# Antibody Fv design against a putative metallo-hydrolase

A lone tryptophan ends the chain of this putative metallo-hydrolase from Eubacteriales, bordering a site of loops and helices rich in aromatic and acidic side chains. All binding effects described here were estimated from computed structures, and none was tested experimentally.

Target: MIIKTITGGIFDSISYLICEGDKAAVIDLGVKSEKILAAAAEMKVSIEKIIMTHGHIDHIVELDHILEKTNAKAYIHVDDEPALTDAKLNVSAFTFSHQTINSRCELLRDGSVLKVGSLELKVIHTPGHSPGSICILAGSSLFSGDTLFCNGYGTVELPNGDFEEIYRSITDILFNLPEDTTVYPGHGSSTSIEQEKRTNPIRHAVEW

Starting Fv: VH: QVQLQQSGTELKKPGASVKISCKATGYTFTSYSMEWIKQRPGHGLEWIGEIRLYSGGINYNENFKGKATFTANTSSNTVYMQLSSLTSEDSAVYYCARGNPFYEIDYWGQGTLVTVSA VL: DIVMTQSQKFMSTSVGDRVSVTCKASQNVGNMLAWYQEKPGQSPKTLIYSVTNRASGVPDRFTGSASGTDFTLTITNVQSEDLAEYFCQQKNEDTSTFGGGTKLEIK

This is the structural model for those sequences.
């Protein structure tokens, strides 16, 4: 498995290209489709699956465009599916312009497993930043979207955010993963479960 | 309660530099951005730039490139702005303000007066 | 570069009146336009975000609207405490600009 980190998305969002053999998956679509396609061409891989960690515009904006250019299937958690067609739920209504997604997605749930070649991608439902926020576990690599950051966690002040949910998602679920798990967030630097268990401010957030 | 507490008044000579601090409390520091705004007496508000704490990204107004430098200390929830090569044109009140990529500025600091005089 | 123009630098009105502060963008700025109130001796305060949405604690006599690149802050039933300077701001992905400000005087 080779992971290509693709930066320069809306609000500094990150897309990931996960390569296994000649096949790949893409995690999140805030980066221009041409940049993702160029990375796939450089790696000589076919994009089979596109997985959105949650339904906010900076992670979904390029979906219609990239699906016109590939034969990939797109995936989102069932609880964030409404955000695809609702500019308030995907928060684009508060930004540059109202945006909705016309493409259909396959719906994920906690425990869903997707394959890219021989690689298994395990879906972990981690609500709080949004109702349908997920992390994707691939071997010892966790793609955390906007749930867990290096020394931080996603805001819960956007529509349908919930502090109790993100707290449980991080402390009861993610912190129980193997400590050598590498975390690839939707924004900012990579980290590890070991580091975030030691340093993450979520540990003290309930004291506020 | 979101609070942005800025450092105190600065009196400087031309050619010096100054570093203004902005300490954030009451929210998750690394989930937001911090913006800096200049206000001279009798003038409007001028956007200096932003630092995005969730990514480390920094954007400067073209007019302040080389003048302003942003840094942050995530351990102390503090953002800094350094102004270099001070002139009388840099005499102003400087505000830090919390930004959100989906909403404009929602909370403002109290302002820091910088006075540059011989 | 986007220029935000507040063509009226000063406005005068009376308690109970209706007044409109205008702001024009040099190009399309979408929905990321805000209005701020700066009272004498105080830090600016957010009134309106995303063109039409009132910030917490802002009275409903303050409303925001838009027509193309023309943006308007409307104050109905003006009160003496509305003596302030009013600024618009646009924000795009990587840059932001303020309007020049409009000082509202109340007789």
């Amino acid at each position: 498995m080779i992971i290509k980190t693709i930066t320069g998305g809306i609000f500094d969002s990150i897309s990931y290209l996960i390569c296994e053999g000649d096949k790949a998956a893409v995690i999140d679509l805030g980066v221009k489709s041409e940049k993702i396609l160029a990375a796939a061409a450089e790696m000589k891989v076919s994009i089979e699956k596109i997985i959105m960690t949650h339904g906010h515009i900076d992670h979904i904006v390029e979906l219609d465009h990239i699906l016109e250019k590939t034969n990939a299937k797109a995936y989102i958690h069932v609880d964030d599916e409404p955000a695809l067609t609702d500019a308030k739920l995907n928060v684009s209504a508060f930004t540059f312009s109202h945006q909705t997604i016309n493409s259909r997605c396959e719906l994920l749930r906690d425990g869903s497993v997707l394959k890219v070649g021989s690689l298994e991608l395990k879906v972990i439902h981690t609500p709080g930043h949004s109702p349908g926020s997920i992390c994707i576990l691939a071997g010892s690599s966790l793609f955390s979207g906007d749930t867990l950051f290096c020394n931080g966690y996603g805001t819960v002040e956007l529509p349908n955010g919930d502090f109790e949910e993100i707290y449980r998602s991080i402390t009861d679920i993610l912190f129980n993963l193997p400590e050598d798990t590498t975390v690839y967030p939707g924004h900012g630097s990579s980290t590890s479960i070991e580091q975030e268990k030691r340093t993450n401010p979520i540990r003290h957030a309930v004291e506020w | 309660q979101v609070q942005l507490q800025q450092s105190g008044t600065e009196l400087k000579k031309p050619g010096a530099s100054v570093k203004i601090s902005c300490k954030a409390t009451g929210y998750t520091f690394t989930s937001y951005s911090m913006e800096w705004i200049k206000q001279r007496p009798g003038h409007g508000l001028e956007w200096i730039g932003e630092i995005r704490l969730y990514s480390g990204g920094i954007n400067y107004n073209e007019n302040f490139k080389g003048k302003a430098t942003f840094t942050a200390n995530t351990s102390s929830n503090t953002v800094y702005m350094q102004l270099s090569s001070l002139t009388s044109e840099d005499s102003a009140v400087y505000y830090c303000a919390r930004g959100n990529p989906f909403y404009e500025i929602d909370y403002w600091g109290q302002g820091t007066l910088v006075t540059v005089s011989a | 570069d986007i220029v935000m123009t507040q063509s009226q630098k000063f406005m005068s009105t009376s308690v109970g009146d209706r007044v409109s502060v205008t702001c024009k963008a040099s190009q399309n700025v979408g929905n990321m336009l805000a209005w701020y109130q700066e009272k004498p001796g105080q830090s600016p305060k957010t009134l309106i975000y995303s063109v039409t949405n009132r910030a917490s604690g802002v009275p409903d006599r303050f409303t925001g609207s838009a027509s193309g690149t023309d943006f308007t802050l409307t104050i109905t039933n003006v009160q003496s405490e509305d003596l302030a300077e009013y600024f618009c701001q646009q924000k795009n992905e990587d840059t932001s600009t303020f309007g020049g400000g409009t000082k509202l005087e109340i007789k």

Binder residues are marked HC (heavy chain) or LC (light chain), while unmarked residues are the target's. Numbering is sequential along each chain. Each trial mutated the parent sequence, meaning the best design up to that point.

## Trial 1

LC valine 29 to serine with LC serine 50 to tyrosine was predicted to destabilize the complex. Position 29, in CDR-L1, only grazed Phe96 either way. In CDR-L2, LC Tyr50 packed against Phe94, which the serine had merely brushed. That added contact did not explain the loss.

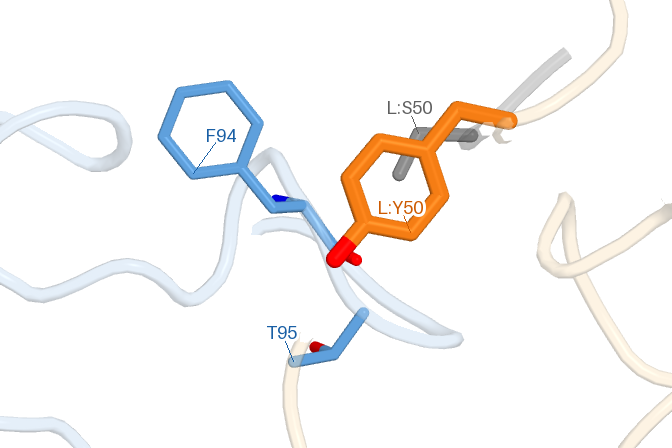
LC serine 50 to tyrosine near Phe94 and Thr95, with the old side chain gray, the new one orange and target residues blue. Throughout, dashed lines are the polar contacts of just the one model drawn; the description keeps to bonds found in a majority of the models.

## Trial 2

The complex bearing HC proline 101 to glycine and LC serine 50 to arginine was likely far looser than the parent's. No reliable binding mode emerged. HC Pro101 had rested on Phe11, and glycine may have left CDR-H3 too flexible, while the arginine brought charge near nonpolar Phe94.

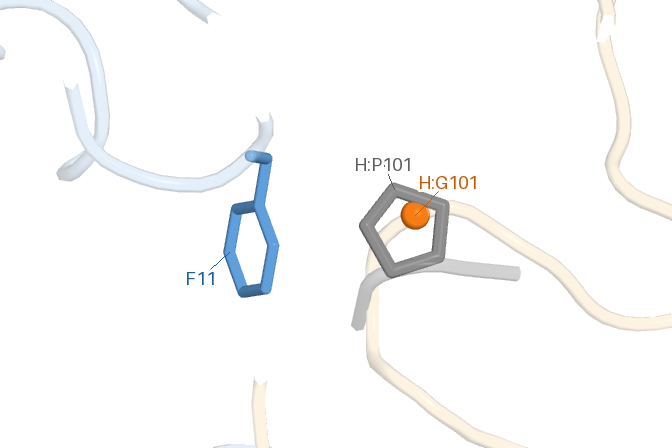
HC proline 101 to glycine, overlaid on the parent pose near Phe11.

## Trial 3

HC arginine 52 to lysine, HC serine 55 to aspartate, HC proline 101 to isoleucine and LC serine 50 to valine together made a heavy predicted loser, with no dependable placement. In CDR-H2, HC Arg52 had formed a salt bridge and HC Ser55 a hydrogen bond with Asp12. An aspartate facing that carboxylate could be repelled, though no mutation was isolated.

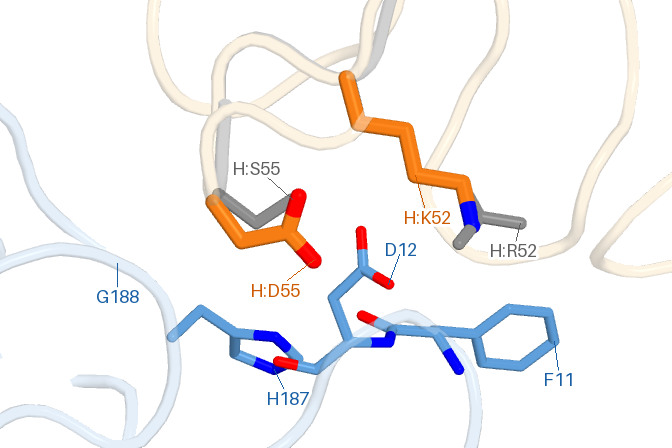
HC serine 55 to aspartate and HC arginine 52 to lysine, overlaid on the parent pose near Phe11, Asp12 and His187.

## Trial 4

HC serine 55 to arginine with HC tyrosine 103 to isoleucine was predicted to destabilize the complex severely, leaving its geometry uncertain. HC Tyr103 had packed against Phe94 and Leu158. Both acidic and basic replacements of HC Ser55 had now accompanied large losses, perhaps because a small hydroxyl group fitted best beside Asp12.

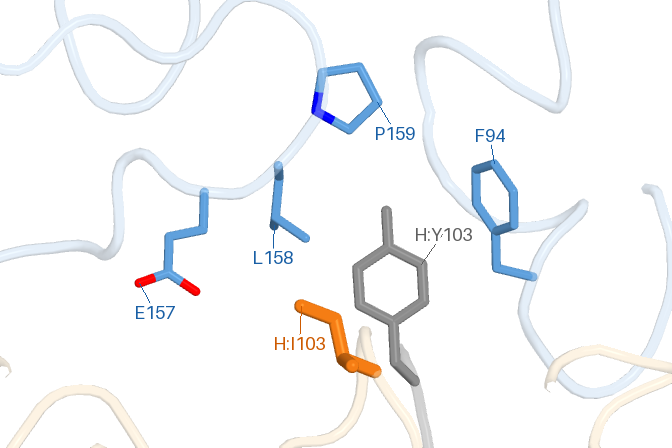
HC tyrosine 103 to isoleucine, overlaid on the parent pose near Phe94, Glu157 and Leu158.

## Trial 5

With HC threonine 28 to aspartate and HC tyrosine 54 to tryptophan, the complex was likely much looser, and could not be modelled reliably. HC Thr28 had packed against and hydrogen-bonded to Tyr153, while HC Tyr54 had lain against His187. Charge beside the former or extra bulk beside the latter may have been responsible.

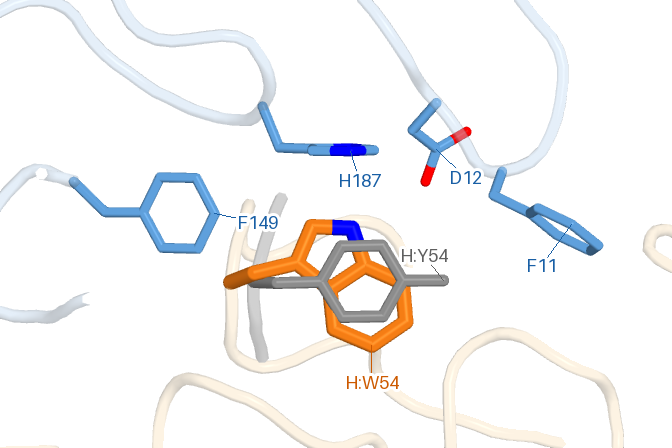
HC tyrosine 54 to tryptophan, overlaid on the parent pose near Phe149 and His187.

## Trial 6

HC threonine 28 to proline with HC glycine 57 to arginine was a predicted winner for binding. In CDR-H1, the proline gave up the hydrogen bond to Tyr153 but packed against both Tyr153 and Trp208, aromatic partners that suit its ring. HC Arg57 formed a salt bridge with Asp12, which the glycine had scarcely reached.

HC Tyr54 also gained a backbone hydrogen bond to Gly188, while packing of HC Ser31 on Thr155 and HC Arg52 on Asp12 was lost. This variant became the parent sequence.

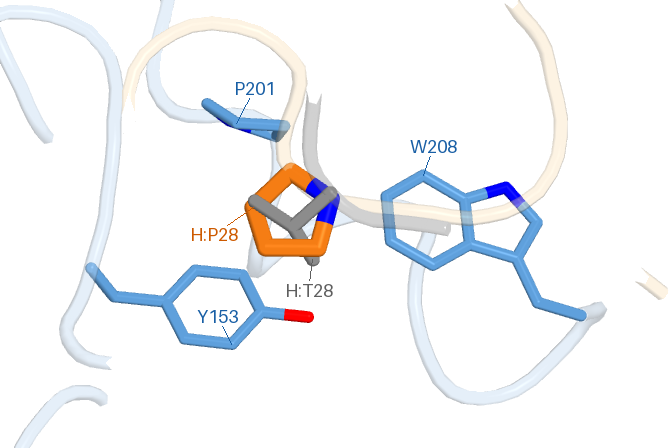
HC threonine 28 to proline near Tyr153, Pro201 and Trp208.

## Trial 7

HC serine 31 to methionine, HC tyrosine 54 to arginine, HC arginine 57 to asparagine and LC asparagine 31 to isoleucine were predicted to destabilize the complex greatly. No credible arrangement was found. Methionine and isoleucine could not replace the side-chain hydrogen bonds to the backbones of Tyr153 and Ala93, respectively, and neutral asparagine could not keep the Asp12 salt bridge.

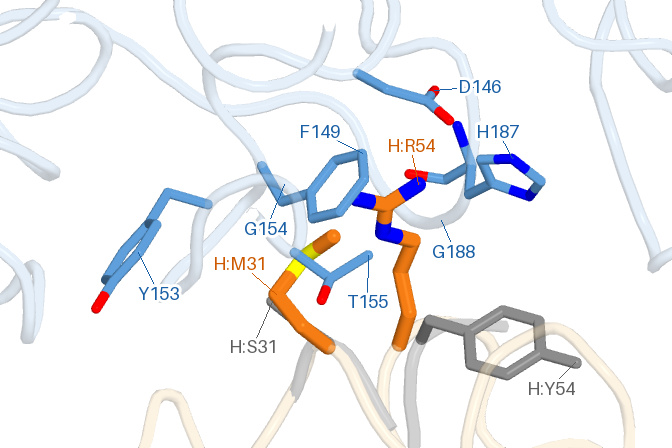
HC tyrosine 54 to arginine and HC serine 31 to methionine, overlaid on the parent pose near Phe149, Tyr153 and His187.

## Trial 8

The complex bearing HC tyrosine 103 to leucine and LC asparagine 92 to glycine was likely tighter. The leucine kept the tyrosine's nonpolar contact with Leu158 but lost the one with Phe94. In CDR-L3, the glycine just brushed Phe96, where the asparagine had made no lasting contact. These changes offered no clear reason for the gain. Both mutations entered the parent sequence.

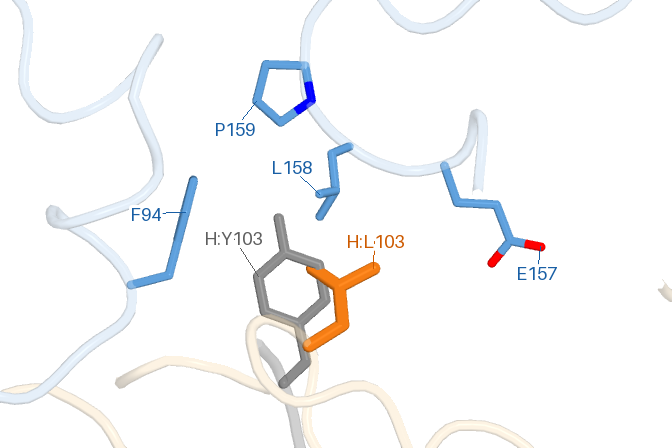
HC tyrosine 103 to leucine near Phe94, Glu157 and Leu158.

## Trial 9

HC proline 28 to threonine with HC asparagine 100 to leucine was a predicted loser for binding. The threonine recovered its hydrogen bond to Tyr153 but lacked the proline's contact with Trp208. HC Leu100 packed against Glu157, whereas the asparagine had only skimmed Thr155 and Leu158. Losing Trp208 plausibly outweighed both gains.

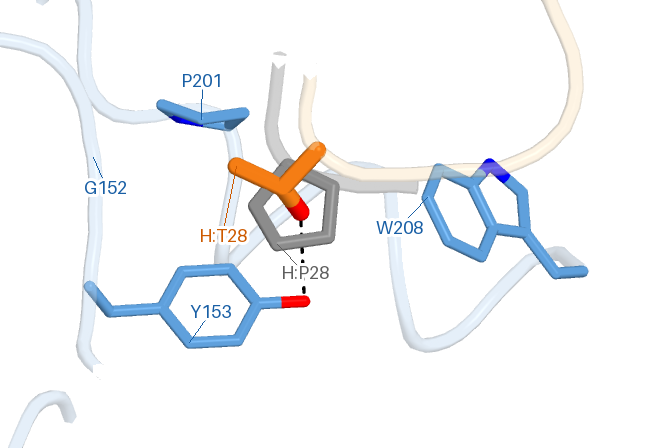
HC proline 28 to threonine near Tyr153 and Trp208.

## Trial 10

HC glycine 26 to glutamate, HC serine 31 to tyrosine, HC arginine 98 to lysine and LC valine 29 to leucine were predicted to destabilize the complex sharply, with no trustworthy pose. HC Ser31 had bonded to the Tyr153 backbone, where tyrosine, like methionine earlier, may have been too large. The lysine kept the charge of HC Arg98 but might have bridged to Glu157 less well.

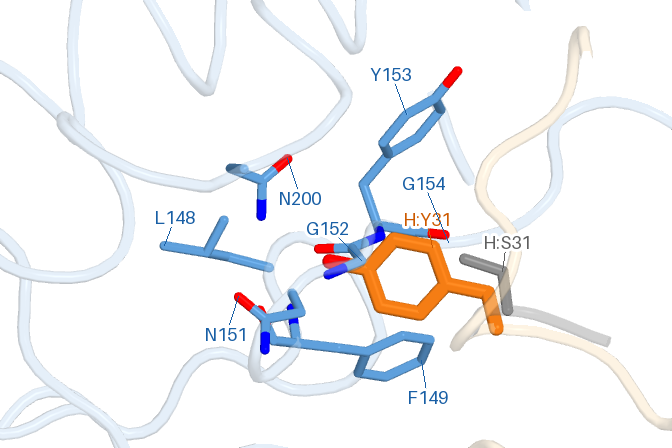
HC serine 31 to tyrosine, overlaid on the parent pose near Phe149, Asn151 and Tyr153.

## Trial 11

With HC arginine 57 to lysine and LC glutamate 93 to lysine, the complex was likely far looser, and its structure was unresolved. LC Glu93 had accepted a hydrogen bond from the Phe11 backbone, which a lysine side chain cannot do. At HC position 57, charge alone may not have substituted for arginine's broad guanidinium group against Asp12.

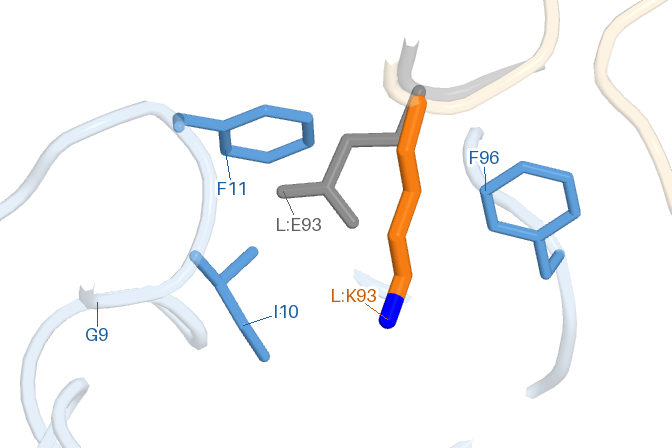
LC glutamate 93 to lysine near Ile10, Phe11 and Phe96.

## Trial 12

HC tyrosine 27 to arginine with HC arginine 98 to leucine was a predicted loser for binding. HC Leu98 lost the Glu157 salt bridge and made no lasting contact. HC Arg27 took over that bridge, replacing a tyrosine that had grazed Trp208. Supplying the charge from CDR-H1 instead of CDR-H3 apparently did not compensate.

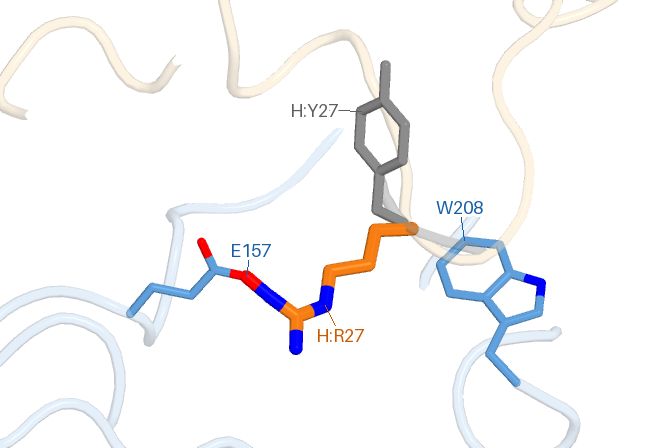
HC tyrosine 27 to arginine near Glu157 and Trp208.

## Trial 13

HC tyrosine 54 to asparagine with HC asparagine 100 to aspartate was predicted to destabilize the complex. HC Asn54 still packed against His187, but the backbone hydrogen bond to Gly188 disappeared. HC Asp100 lost the asparagine's faint contacts with Thr155 and Leu158, and its charge may have been unwelcome near Glu157.

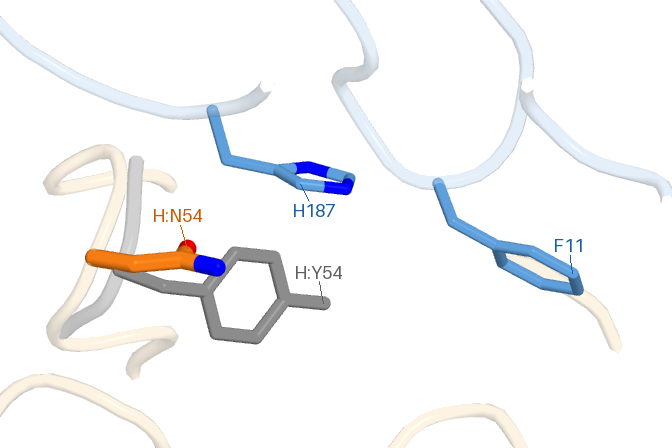
HC tyrosine 54 to asparagine near Phe11 and His187.

## Trial 14

The complex bearing HC asparagine 100 to leucine, HC aspartate 106 to asparagine, LC glycine 30 to tyrosine and LC tyrosine 49 to arginine was likely tighter. HC Asn106 replaced a like-charge pairing with Glu157 by a hydrogen bond, and HC Leu100 and HC Tyr32 gained packing against the same glutamate.

LC Tyr30 packed against Phe96 and Ser97, where the glycine had only skimmed Thr95 and Phe96. Framework position LC 49 made no lasting contact before or after. Relieved repulsion and added aromatic packing were both plausible contributors, and all four mutations entered the parent sequence.

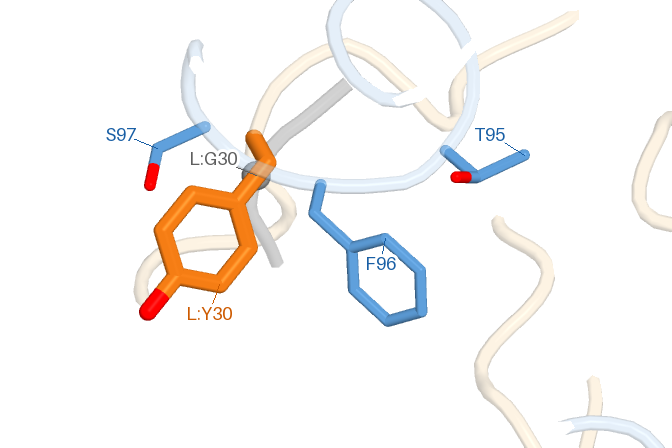
LC glycine 30 to tyrosine near Thr95, Phe96 and Ser97.

## Trial 15

HC threonine 30 to asparagine with HC tyrosine 32 to glycine was a heavy predicted loser for binding. The asparagine preserved the hydrogen bond to the Asn151 backbone. The glycine, the likelier culprit, forfeited the tyrosine's packing and hydrogen bonds with Thr155 and Glu157. Nearby, HC Pro28 lost Trp208, and HC Ser31 exchanged its Phe149 and Tyr153 contacts for packing against Thr155.

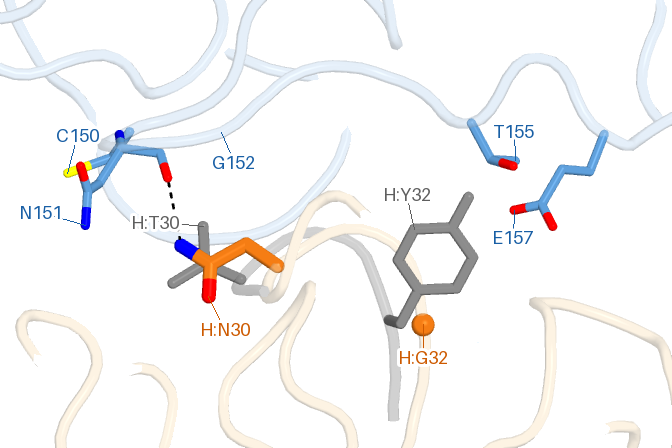
HC threonine 30 to asparagine and HC tyrosine 32 to glycine near Asn151, Thr155 and Glu157.

## Trial 16

HC tyrosine 27 to lysine with LC tyrosine 30 to glycine was predicted to destabilize the complex greatly. The lysine grazed Trp208 as the tyrosine had, while the glycine surrendered packing against Phe96 and Ser97. LC Asn31 gained a backbone hydrogen bond to Thr95, but contacts of HC Pro28 with Tyr153 and HC Tyr54 with Gly188 were lost, as was HC Tyr32 packing against Glu157. Either mutation could have unsettled the interface.

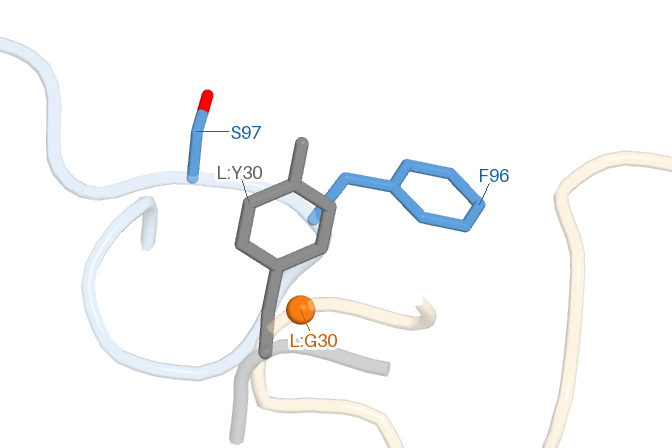
LC tyrosine 30 to glycine near Phe96 and Ser97.

## What the predictions favored

The best design came from trial 14 and retained the mutations of trials 6 and 8. Its interface was modelled with confidence, and its predicted binding was far better than at the start.

Final Fv: VH: QVQLQQSGTELKKPGASVKISCKATGYPFTSYSMEWIKQRPGHGLEWIGEIRLYSGRINYNENFKGKATFTANTSSNTVYMQLSSLTSEDSAVYYCARGLPFLEINYWGQGTLVTVSA VL: DIVMTQSQKFMSTSVGDRVSVTCKASQNVYNMLAWYQEKPGQSPKTLIRSVTNRASGVPDRFTGSASGTDFTLTITNVQSEDLAEYFCQQKGEDTSTFGGGTKLEIK

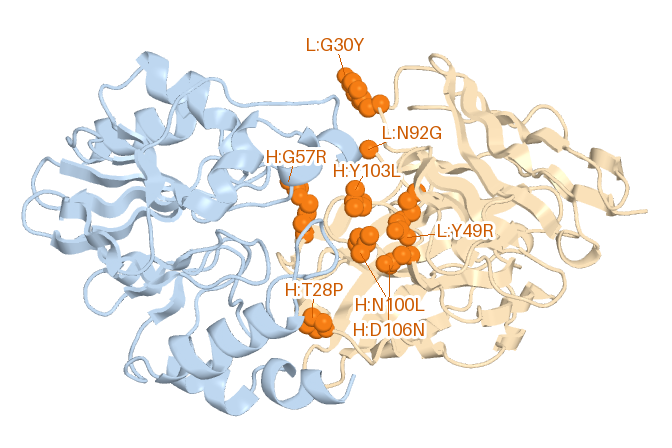
The whole final complex, with the target pale blue, the binder pale orange and side chains that differ from the start as orange spheres.

Since mutations came in groups, single-position preferences remained inferences. The predictions favored surrounding the target's acids with positive charges and hydrogen-bond donors. Asp12 was met by HC Arg52, Ser55 and Arg57, and Glu157 by HC Arg98, Tyr32 and Asn106, with HC Leu100 packed alongside.

Aromatic patches favored rings and nonpolar side chains: HC Pro28 at Tyr153 and Trp208, HC Tyr54 at His187, HC Phe102 at Phe11 and His187, HC Leu103 at Phe94 in the final model, and LC Tyr30 at Phe96. Exposed target backbone suited the polar side chains of HC Thr30, HC Ser31, LC Asn31 and LC Glu93.

The predictions argued against placing acids near Asp12 or Glu157, substituting lysine for the bridging arginines, enlarging HC Ser31 or HC Ser55, and cutting HC Pro101, HC Tyr32 or LC Tyr30 down to glycine.